Sequence edits in a nanobody designed against a putative transketolase

The target was the N-terminal section of a putative transketolase. The site addressed by the binder, a 115-residue nanobody (VHH), comprised helical surfaces and neighbouring loops with a mixture of charged, polar and hydrophobic side chains.

Target sequence: MDQRSKLLRKRIAEVLHHAGRGHIGPSMSLVEILRVLYDSVLKYNPQCPDQGDRDRFILSKGHGCLALYVMLEDKGFITEKELFSFCCFEGLLGGHPAAKIPGVEFATGSLGHGLSFAVGVASALRINGSDSRVFTVLGDGECGEGSVWEAAMSAGKQKLSSLTAIVDYNKLQSYGCTEMISGLEPFADKWKSFGFAVKEVDGHNVKELEEAFFSLPFDQSKPSVVICHTVKGKGIPFAEGNPSWHHKTRMSAEEYESMIKCIEDYDA

Starting nanobody sequence: QVQLQESGGGLVQPGGSLRLSCAASGSTISDYRMGWYRQPPGKQREWVATIPPIGSTHYADSVKGRFAISRDNAKNTVYLQMNDLKPEDTAVYYCNAFNRIGESWGQGTQVTVSS

Backbone model:
Amino acid sequence: MDQRSKLLRKRIAEVLHHAGRGHIGPSMSLVEILRVLYDSVLKYNPQCPDQGDRDRFILSKGHGCLALYVMLEDKGFITEKELFSFCCFEGLLGGHPAAKIPGVEFATGSLGHGLSFAVGVASALRINGSDSRVFTVLGDGECGEGSVWEAAMSAGKQKLSSLTAIVDYNKLQSYGCTEMISGLEPFADKWKSFGFAVKEVDGHNVKELEEAFFSLPFDQSKPSVVICHTVKGKGIPFAEGNPSWHHKTRMSAEEYESMIKCIEDYDA
Amino acid sequence: QVQLQESGGGLVQPGGSLRLSCAASGSTISDYRMGWYRQPPGKQREWVATIPPIGSTHYADSVKGRFAISRDNAKNTVYLQMNDLKPEDTAVYYCNAFNRIGESWGQGTQVTVSS
């Protein structure tokens, strides 16, 4: 884990500790995925967040939103003050029912319909002759829902090569060495059957992520999916694979300091 | 807007070498992710190599160990050294410049690997 990934994780922990709310496990699995997208892949302008030729990014995994907000602050879409008001969902960042956060296309929080929305956006962009791309990050849990596969069927039939689904697939502790998880398998073959071109990567390996995203679209006549094998709580050994930490929303000062030290000392 | 012009393409025998150049104008490339893509005859355009403003180079599996991307920010130029060329490397090669605000493509240079 390089210094930038460690700094982003410490920032997530800092915001969560200050706010006393949030989901540490789900946020930590996304750090490298979001970092690579915003550092090297997405077209955007924080000074003009609604710029017409921007790439669109939809986070469908709502429990990962803290990682997204940290990234938006890092890139200048929101201020530090706005970031630290995250815990007040009814407050600054969630004030009006229709309020939008700069750099967020759709507030998909707990609802989890980001792929359906992304298909609609990609279809509209193509109708308008735009070269803009659409990226959506899904949780593996939501891929058990029929609405995801209805959206995938539509994307495949329309041959939306500008659409990339990114799956945060954290039911495995490490890539290729653990038991098959759940009724999602054969997961890659399901996406292929729905007309997607597929790559699987280590979702914590920045180089693998960069190479996958630089090669997009994987097929110019198909939408793409990147299956990112991740670990909930990545970077915090006592939280990795630990269900009591995956839902933890409050931490003591001692837990916070232990977390920061574990991140700083992380050797992977 | 950055404008890109590729050069150095041509006909070469299998096992030979070529060096492609991409001269940029209109803006400096120091903050750009620079890349090479290629389009083989009758096939889709595919990624070849990337060099970020800072950090490590990246290569497609089909060219690893044979191709080397480099940049010279002072000359506003990107290079692709292509060694041990094979018939399947035959394509139009495109230079690409990307930053978060915009993206530019060159017009391409033809590379033909044939006996």
């Amino acid at each position: 884990m390089d210094q930038r990934s460690k700094l982003l994780r410490k920032r997530i922990a800092e915001v969560l500790h200050h706010a006393g709310r949030g989901h540490i496990g789900p946020s930590m699995s996304l750090v490298e995925i979001l970092r690579v997208l915003y550092d090297s892949v997405l077209k955007y302008n924080p000074q003009c967040p609604d710029q017409g030729d921007r790439d669109r990014f939809i986070l469908s995994k709502g429990h990962g939103c803290l990682a997204l907000y940290v990234m938006l602050e890092d890139k200048g879409f929101i201020t530090e003050k706005e970031l630290f008001s995250f815990c007040c969902f009814e407050g600054l960042l969630g004030g009006h029912p229709a309020a939008k956060i700069p750099g967020v296309e759709f507030a998909t929080g707990s609802l989890g319909h980001g792929l359906s929305f992304a298909v609609g956006v990609a279809s509209a962009l193509r109708i308008n002759g735009s070269d803009s791309r659409v990226f959506t990050v899904l949780g593996d849990g939501e891929c058990g829902e029929g609405s995801v596969w209805e959206a995938a069927m539509s994307a495949g039939k329309q041959k939306l090569s500008s659409l990339t689904a990114i799956v945060d697939y954290n039911k495995l502790q490490s890539y290729g060495c653990t038991e098959m998880i759940s009724g999602l398998e054969p997961f890659a073959d399901k996406w292929k059957s729905f007309g997607f071109a597929v790559k699987e990567v280590d979702g914590h390996n920045v180089k693998e992520l960069e190479e996958a995203f630089f090669s997009l679209p994987f097929d110019q006549s198909k939408p793409s999916v990147v299956i990112c094998h991740t670990v909930k709580g990545k970077g915090i050994p006592f939280a990795e694979g630990n269900p009591s930490w995956h839902h933890k929303t409050r931490m003591s000062a001692e837990e916070y300091e232990s977390m920061i030290k574990c991140i700083e000392d992380y050797d992977a | 807007q950055v404008q890109l012009q590729e050069s150095g393409g041509g006909l070469v025998q299998p096992g030979g070498s070529l060096r492609l150049s991409c001269a940029a104008s209109g803006s400096t490339i120091s903050d750009y992710r620079m890349g090479w893509y290629r389009q083989p005859p009758g096939k889709q355009r595919e990624w070849v190599a990337t060099i970020p403003p800072i950090g490590s180079t990246h290569y497609a599996d089909s060219v690893k160990g044979r191709f080397a991307i480099s940049r010279d920010n002072a000359k506003n130029t990107v290079y692709l050294q292509m060694n041990d060329l094979k018939p399947e490397d035959t394509a139009v090669y495109y230079c690409n410049a990307f930053n978060r605000i915009g993206e530019s493509w060159g017009q391409g240079t033809q590379v033909t690997v044939s006996s």

All structures were computed, and the effect of each edit was inferred from the predicted interface rather than measured. Residues were numbered sequentially along each chain, without an antibody numbering scheme. Each design was made from the best one so far, termed the parent.

In the starting model, target Phe214 was surrounded by binder Arg33 (CDR1), Trp47 (framework), and Thr50 and His58 (CDR2). Binder Lys64 formed a salt bridge with target Glu211, and CDR3 lay along the target segment from Val41 to Pro46.

Following p.His58Tyr in CDR2 and p.Arg100Lys in CDR3, the nanobody was predicted to bind about as tightly as the parent, which was retained. Like the histidine, Tyr58 lay against target Lys207, Glu210, Glu211 and Phe214 and hydrogen bonded to Glu210. Lys100 kept the arginine's packing and main-chain hydrogen bond with target Tyr44 but lost its contact with Pro46. Binder Trp47 also lost its contact with target Glu211. Both edits preserved the general chemistry, a polar aromatic ring and a long basic side chain, which probably explained the even result.

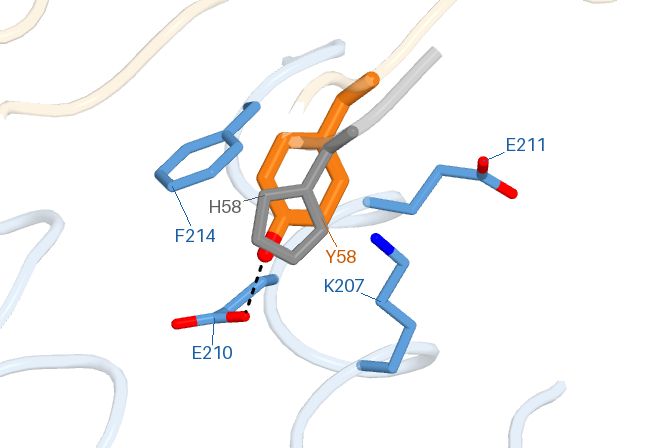
The p.His58Tyr edit, with the old side chain in gray, the new one in orange, and target Lys207, Glu210, Glu211 and Phe214 in blue. These views use one predicted model apiece and draw its polar contacts as dashes; the text counts only contacts that most of the models share.

The design carrying p.Arg100Leu and p.Ile101Leu in CDR3 was a large predicted regression from the parent and was set aside. Arg100 had rested against target Tyr44 and Pro46, while Ile101 had only grazed Lys43, Tyr44 and Gln51. The variant could not be placed reliably on the target, so its contacts were unknown. Replacing arginine with a shorter, nonpolar residue was the greater chemical change, although the effects of the edits were not separated.

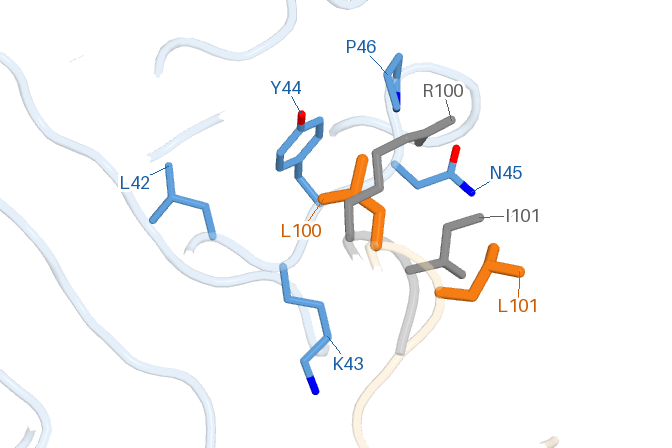
The p.Arg100Leu and p.Ile101Leu edits, superimposed on the parent's pose beside target residues Leu42 to Pro46.

The modelled affinity of the variant with p.His58Asp and p.Arg100Asp came out far behind that of the parent, which stayed in place. No dependable binding geometry emerged. Asp58 would have replaced a ring lying on target Phe214 with a negative charge beside Glu210 and Glu211, and Asp100 would have offered little side chain to lay against target Tyr44. Either edit could have caused the loss.

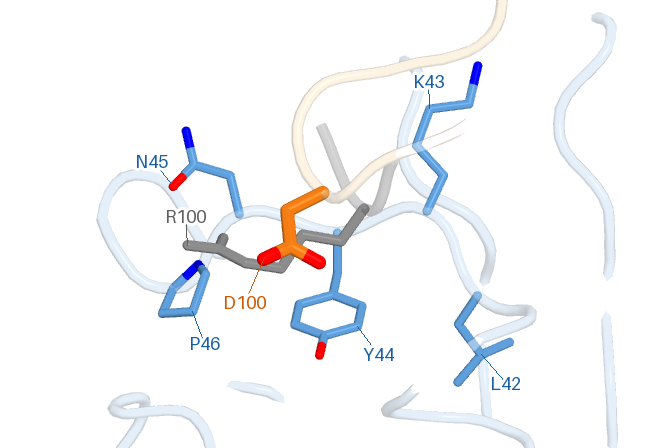
The p.Arg100Asp edit, superimposed on the parent's pose beside target residues Leu42 to Pro46.

For the variant with p.Pro52Leu and p.Tyr59Leu, both in CDR2, binding was expected to be stronger than the parent's. Pro52 had made no consistent contact, whereas Leu52 just reached target Ser40, Glu210 and Phe214. Tyr59 had brushed target Glu211, and Leu59 had no stable contact. Leucine at position 52 may have extended the hydrophobic surface around Phe214, though this design alone could not assign the gain. Both edits were carried forward.

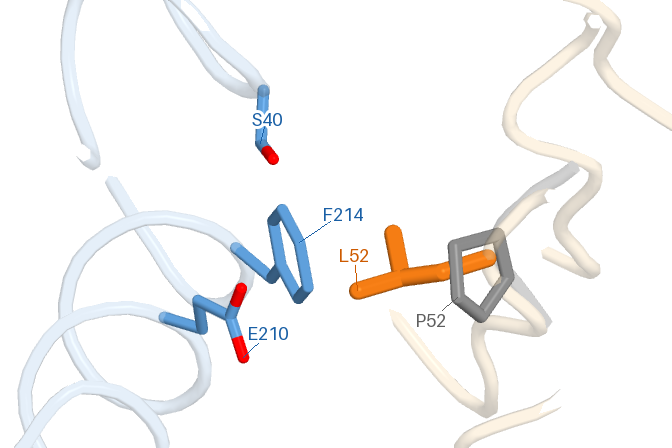
The p.Pro52Leu edit with target Ser40, Glu210 and Phe214.

Following p.Glu103Asp in CDR3, the nanobody was predicted to bind more tightly, and this design became the parent. Both the old and the new side chain made only marginal contact with target Lys43. An acidic residue suits a neighbouring lysine, and the shorter aspartate may have held its charge in a better position, but the contacts showed no clear difference.

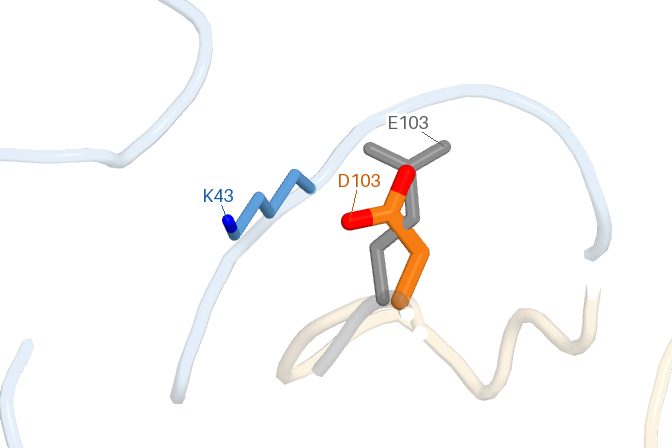
The p.Glu103Asp edit with target Lys43.

The design combining p.Ile54Gly in CDR2 with p.Gly102Glu in CDR3 was a computed improvement on the parent, and both edits were kept. Position 54 had no persistent contact before or after the change. Gly102 had lightly touched target Lys43, while Glu102 did not engage the target consistently. Direct contacts therefore did not explain the gain, which might have reflected loop conformation or longer-range electrostatics.

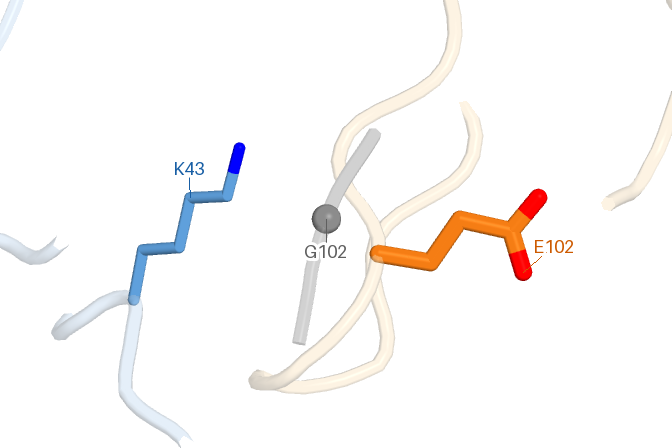
The p.Gly102Glu edit with target Lys43.

Set against the parent, the predicted affinity of the variant with p.Leu52Tyr and p.Arg100Ser came out far behind, and neither edit was kept. Leu52, which by now sat against target Phe214, gave way to a tyrosine lying on Ser40 and Glu210. Ser100 retained the packing and main-chain hydrogen bond with target Tyr44, added a hydrogen bond to its backbone, and removed a positive charge from the vicinity of target Lys75. Elsewhere, binder Ser56 gained a hydrogen bond to target Glu210, and binder Phe98 gained contact with Ser40. However, binder Gln44, Trp47 and Thr50 lost their packing against target Gln220, Ser215 and Phe214, respectively. The new hydrogen bonds may have been poor compensation for looser packing around Phe214.

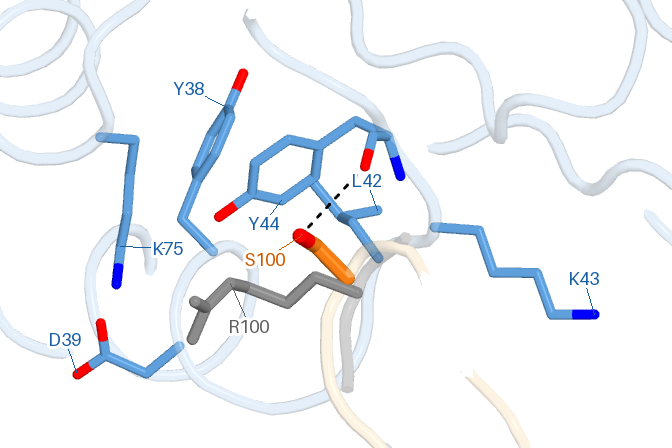
The p.Arg100Ser edit with target Tyr38, Asp39, Leu42, Lys43, Tyr44 and Lys75.

With p.Thr50Tyr in CDR2 and p.Phe98Glu in CDR3, binding was expected to be much weaker than the parent's, and the design was dropped. Thr50 had contacted target Phe214, and Phe98 had covered target Val41, Leu42 and Lys43. The variant's position on the target was uncertain. Tyrosine may have crowded Phe214, and glutamate would have put a charge where an aromatic ring had packed, but their contributions could not be distinguished here.

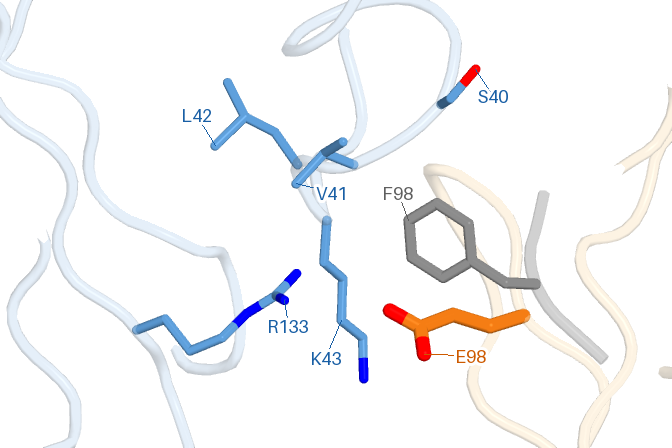
The p.Phe98Glu edit with target Ser40, Val41, Leu42, Lys43 and Arg133.

Following p.His58Tyr and p.Phe98Trp, the nanobody was predicted to bind less tightly, leaving the parent unchanged. In this parent, His58 hydrogen bonded to both target Glu210 and Glu211. Tyr58 kept the same packing partners but bonded only to Glu210. Trp98 remained on target Val41 and Leu42, gaining Asp39 and Ser40 while losing Lys43. The earlier tolerance of Tyr58 pointed toward the bulkier tryptophan as the cause, but the background differed and the lost hydrogen bond could also have mattered.

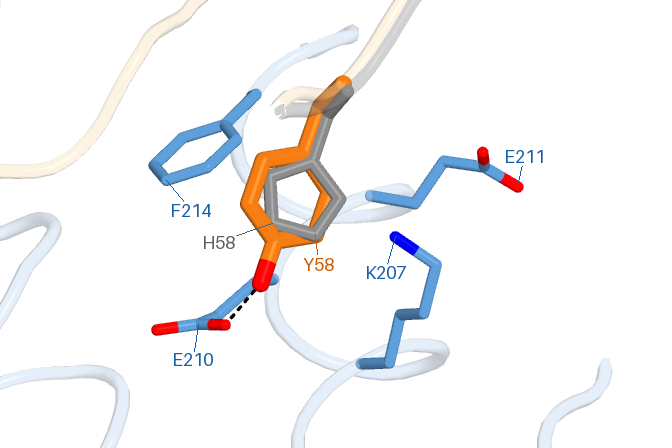
The p.His58Tyr edit with target Lys207, Glu210, Glu211 and Phe214.

The design with p.Arg33Leu in CDR1 and p.Phe98Val in CDR3 was a large predicted regression and was not taken further. It yielded no trustworthy model of the complex. Arg33 had hydrogen bonded to the backbone of target Ser40 while leaning on Phe214, and a leucine side chain could not supply that bond. Valine would have covered less of target Val41 to Lys43 than phenylalanine did. Either loss, or both, may have been responsible.

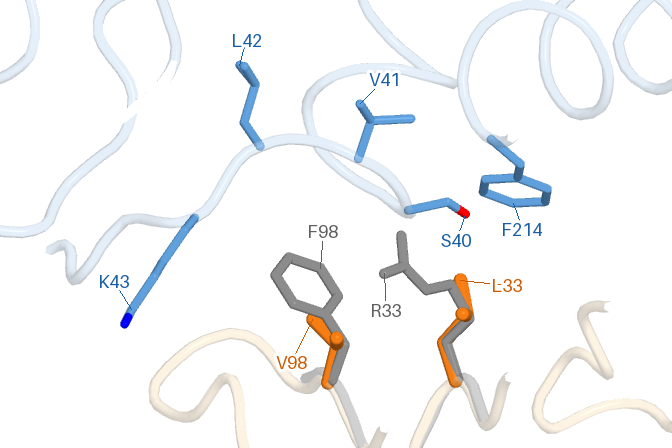
The p.Phe98Val and p.Arg33Leu edits, superimposed on the parent's pose with target Ser40 to Lys43 and Phe214.

The computed affinity of the p.Arg100Ile variant fell far behind that of the parent, so arginine was retained. Arg100 had lain along target Tyr44, paired with it backbone to backbone, whereas the variant had no well-defined placement. This single edit showed that position 100 mattered in itself. A branched, nonpolar side chain may have disturbed the pairing or fitted poorly in these polar surroundings. Only lysine had been tolerated in place of arginine, which suggested a preference for a long, flexible, basic residue, despite the like charge of target Lys75 nearby.

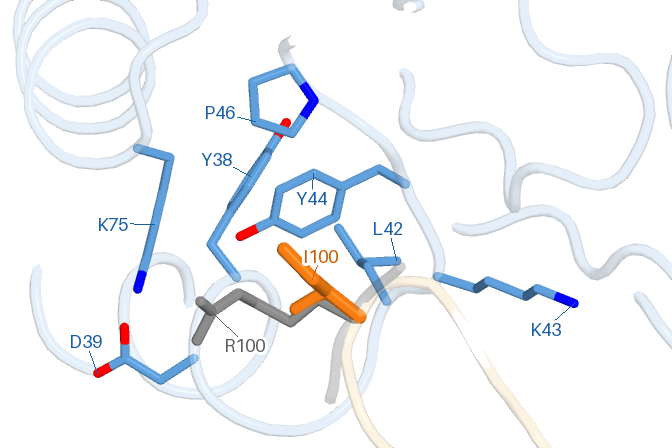
The p.Arg100Ile edit with target Tyr38, Asp39, Leu42, Lys43, Tyr44, Pro46 and Lys75.

For the p.Leu52Ser variant, binding was expected to be weaker than the parent's, and leucine was kept. The small, polar serine lost the contact with target Phe214 and formed no lasting replacement. Proline, tyrosine and serine had all failed to pack against that ring, supporting the inference that leucine helped by reaching it.

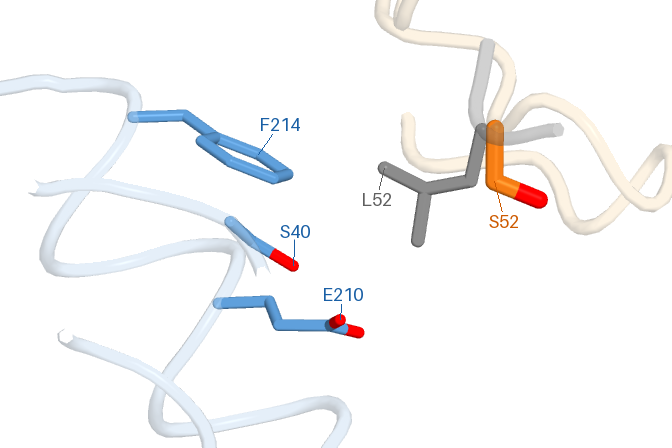
The p.Leu52Ser edit with target Ser40, Glu210 and Phe214.

The design pairing p.Thr50Tyr with p.Ile101Trp was modelled as a severe regression from the parent and was discarded. Thr50 had rested on target Phe214 and Ile101 on target Asn45, but the variant's contacts could not be assigned with confidence. Both edits put large aromatic groups at positions already touching the target, so crowding was plausible at either.

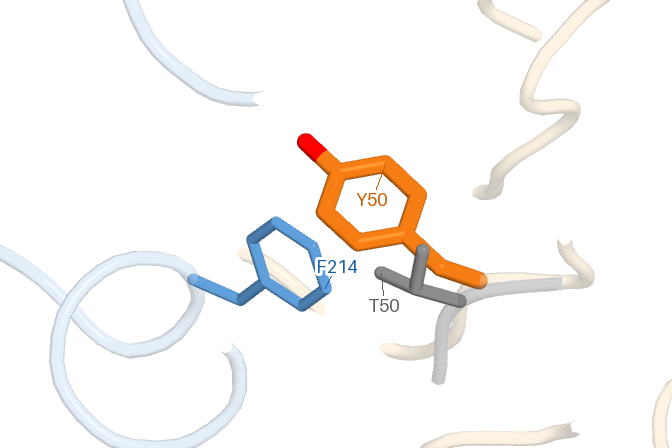
The p.Thr50Tyr edit of the paired design, with target Phe214.

The predicted affinity of the variant with p.Thr50Tyr alone came out far behind the parent's, and threonine was retained. Tyr50 still contacted target Phe214, so the loss was not explained by a missing partner. The larger ring probably fitted poorly among the other binder residues around Phe214. This edit could have accounted for the decline in both paired designs that contained it, leaving the separate effects of p.Phe98Glu and p.Ile101Trp unknown.

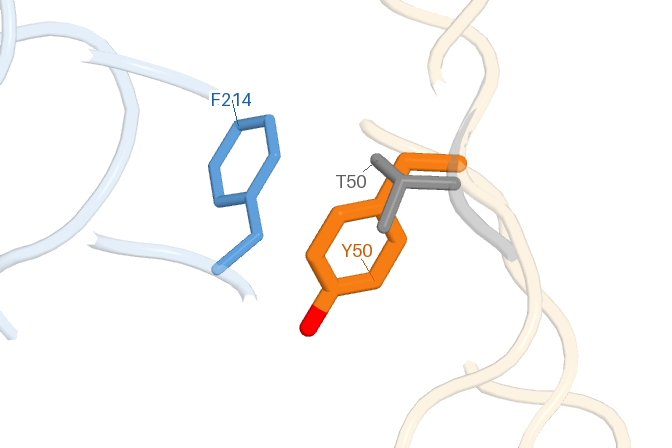
The p.Thr50Tyr edit alone, with target Phe214.

The best design overall carried p.Pro52Leu, p.Ile54Gly, p.Tyr59Leu, p.Gly102Glu and p.Glu103Asp. It was predicted to bind far better than the starting nanobody, with moderate confidence in the modelled interface.

Final nanobody sequence: QVQLQESGGGLVQPGGSLRLSCAASGSTISDYRMGWYRQPPGKQREWVATILPGGSTHLADSVKGRFAISRDNAKNTVYLQMNDLKPEDTAVYYCNAFNRIEDSWGQGTQVTVSS

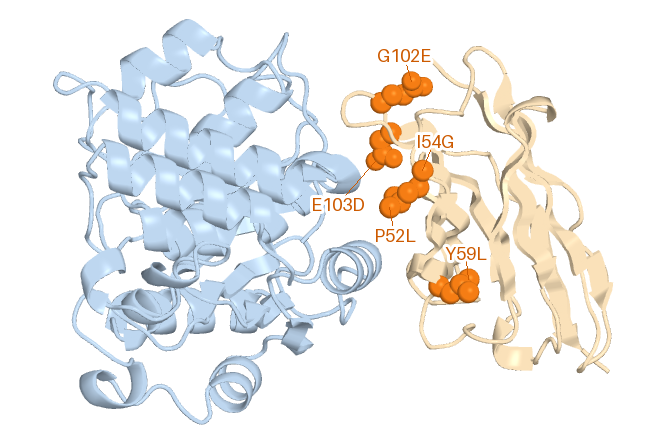
The final complex, with the target in pale blue, the binder in pale orange, and side chains that differ from the start as orange spheres.

Taken together, the predictions favored a binder that enclosed target Phe214 with Arg33, Trp47, a small threonine at position 50, an aliphatic leucine at 52 and a hydrogen-bonding ring at 58. Binder His58 and Lys64 complemented the adjacent acidic patch of target Glu210 and Glu211. Along target Val41 to Asn45, the favored CDR3 had phenylalanine at 98, a long basic residue at 100 with its backbone paired to target Tyr44, and aspartate at 103 against target Lys43. Binder Gly54, Leu59 and Glu102 accompanied gains but had no demonstrated individual role. The predictions disfavored tyrosine at 50, serine at 52 and isoleucine at 100. Less certainly, because the evidence came from paired edits, they also argued against an acidic residue at 58, tyrosine at 52, and replacement of Arg33 or Phe98.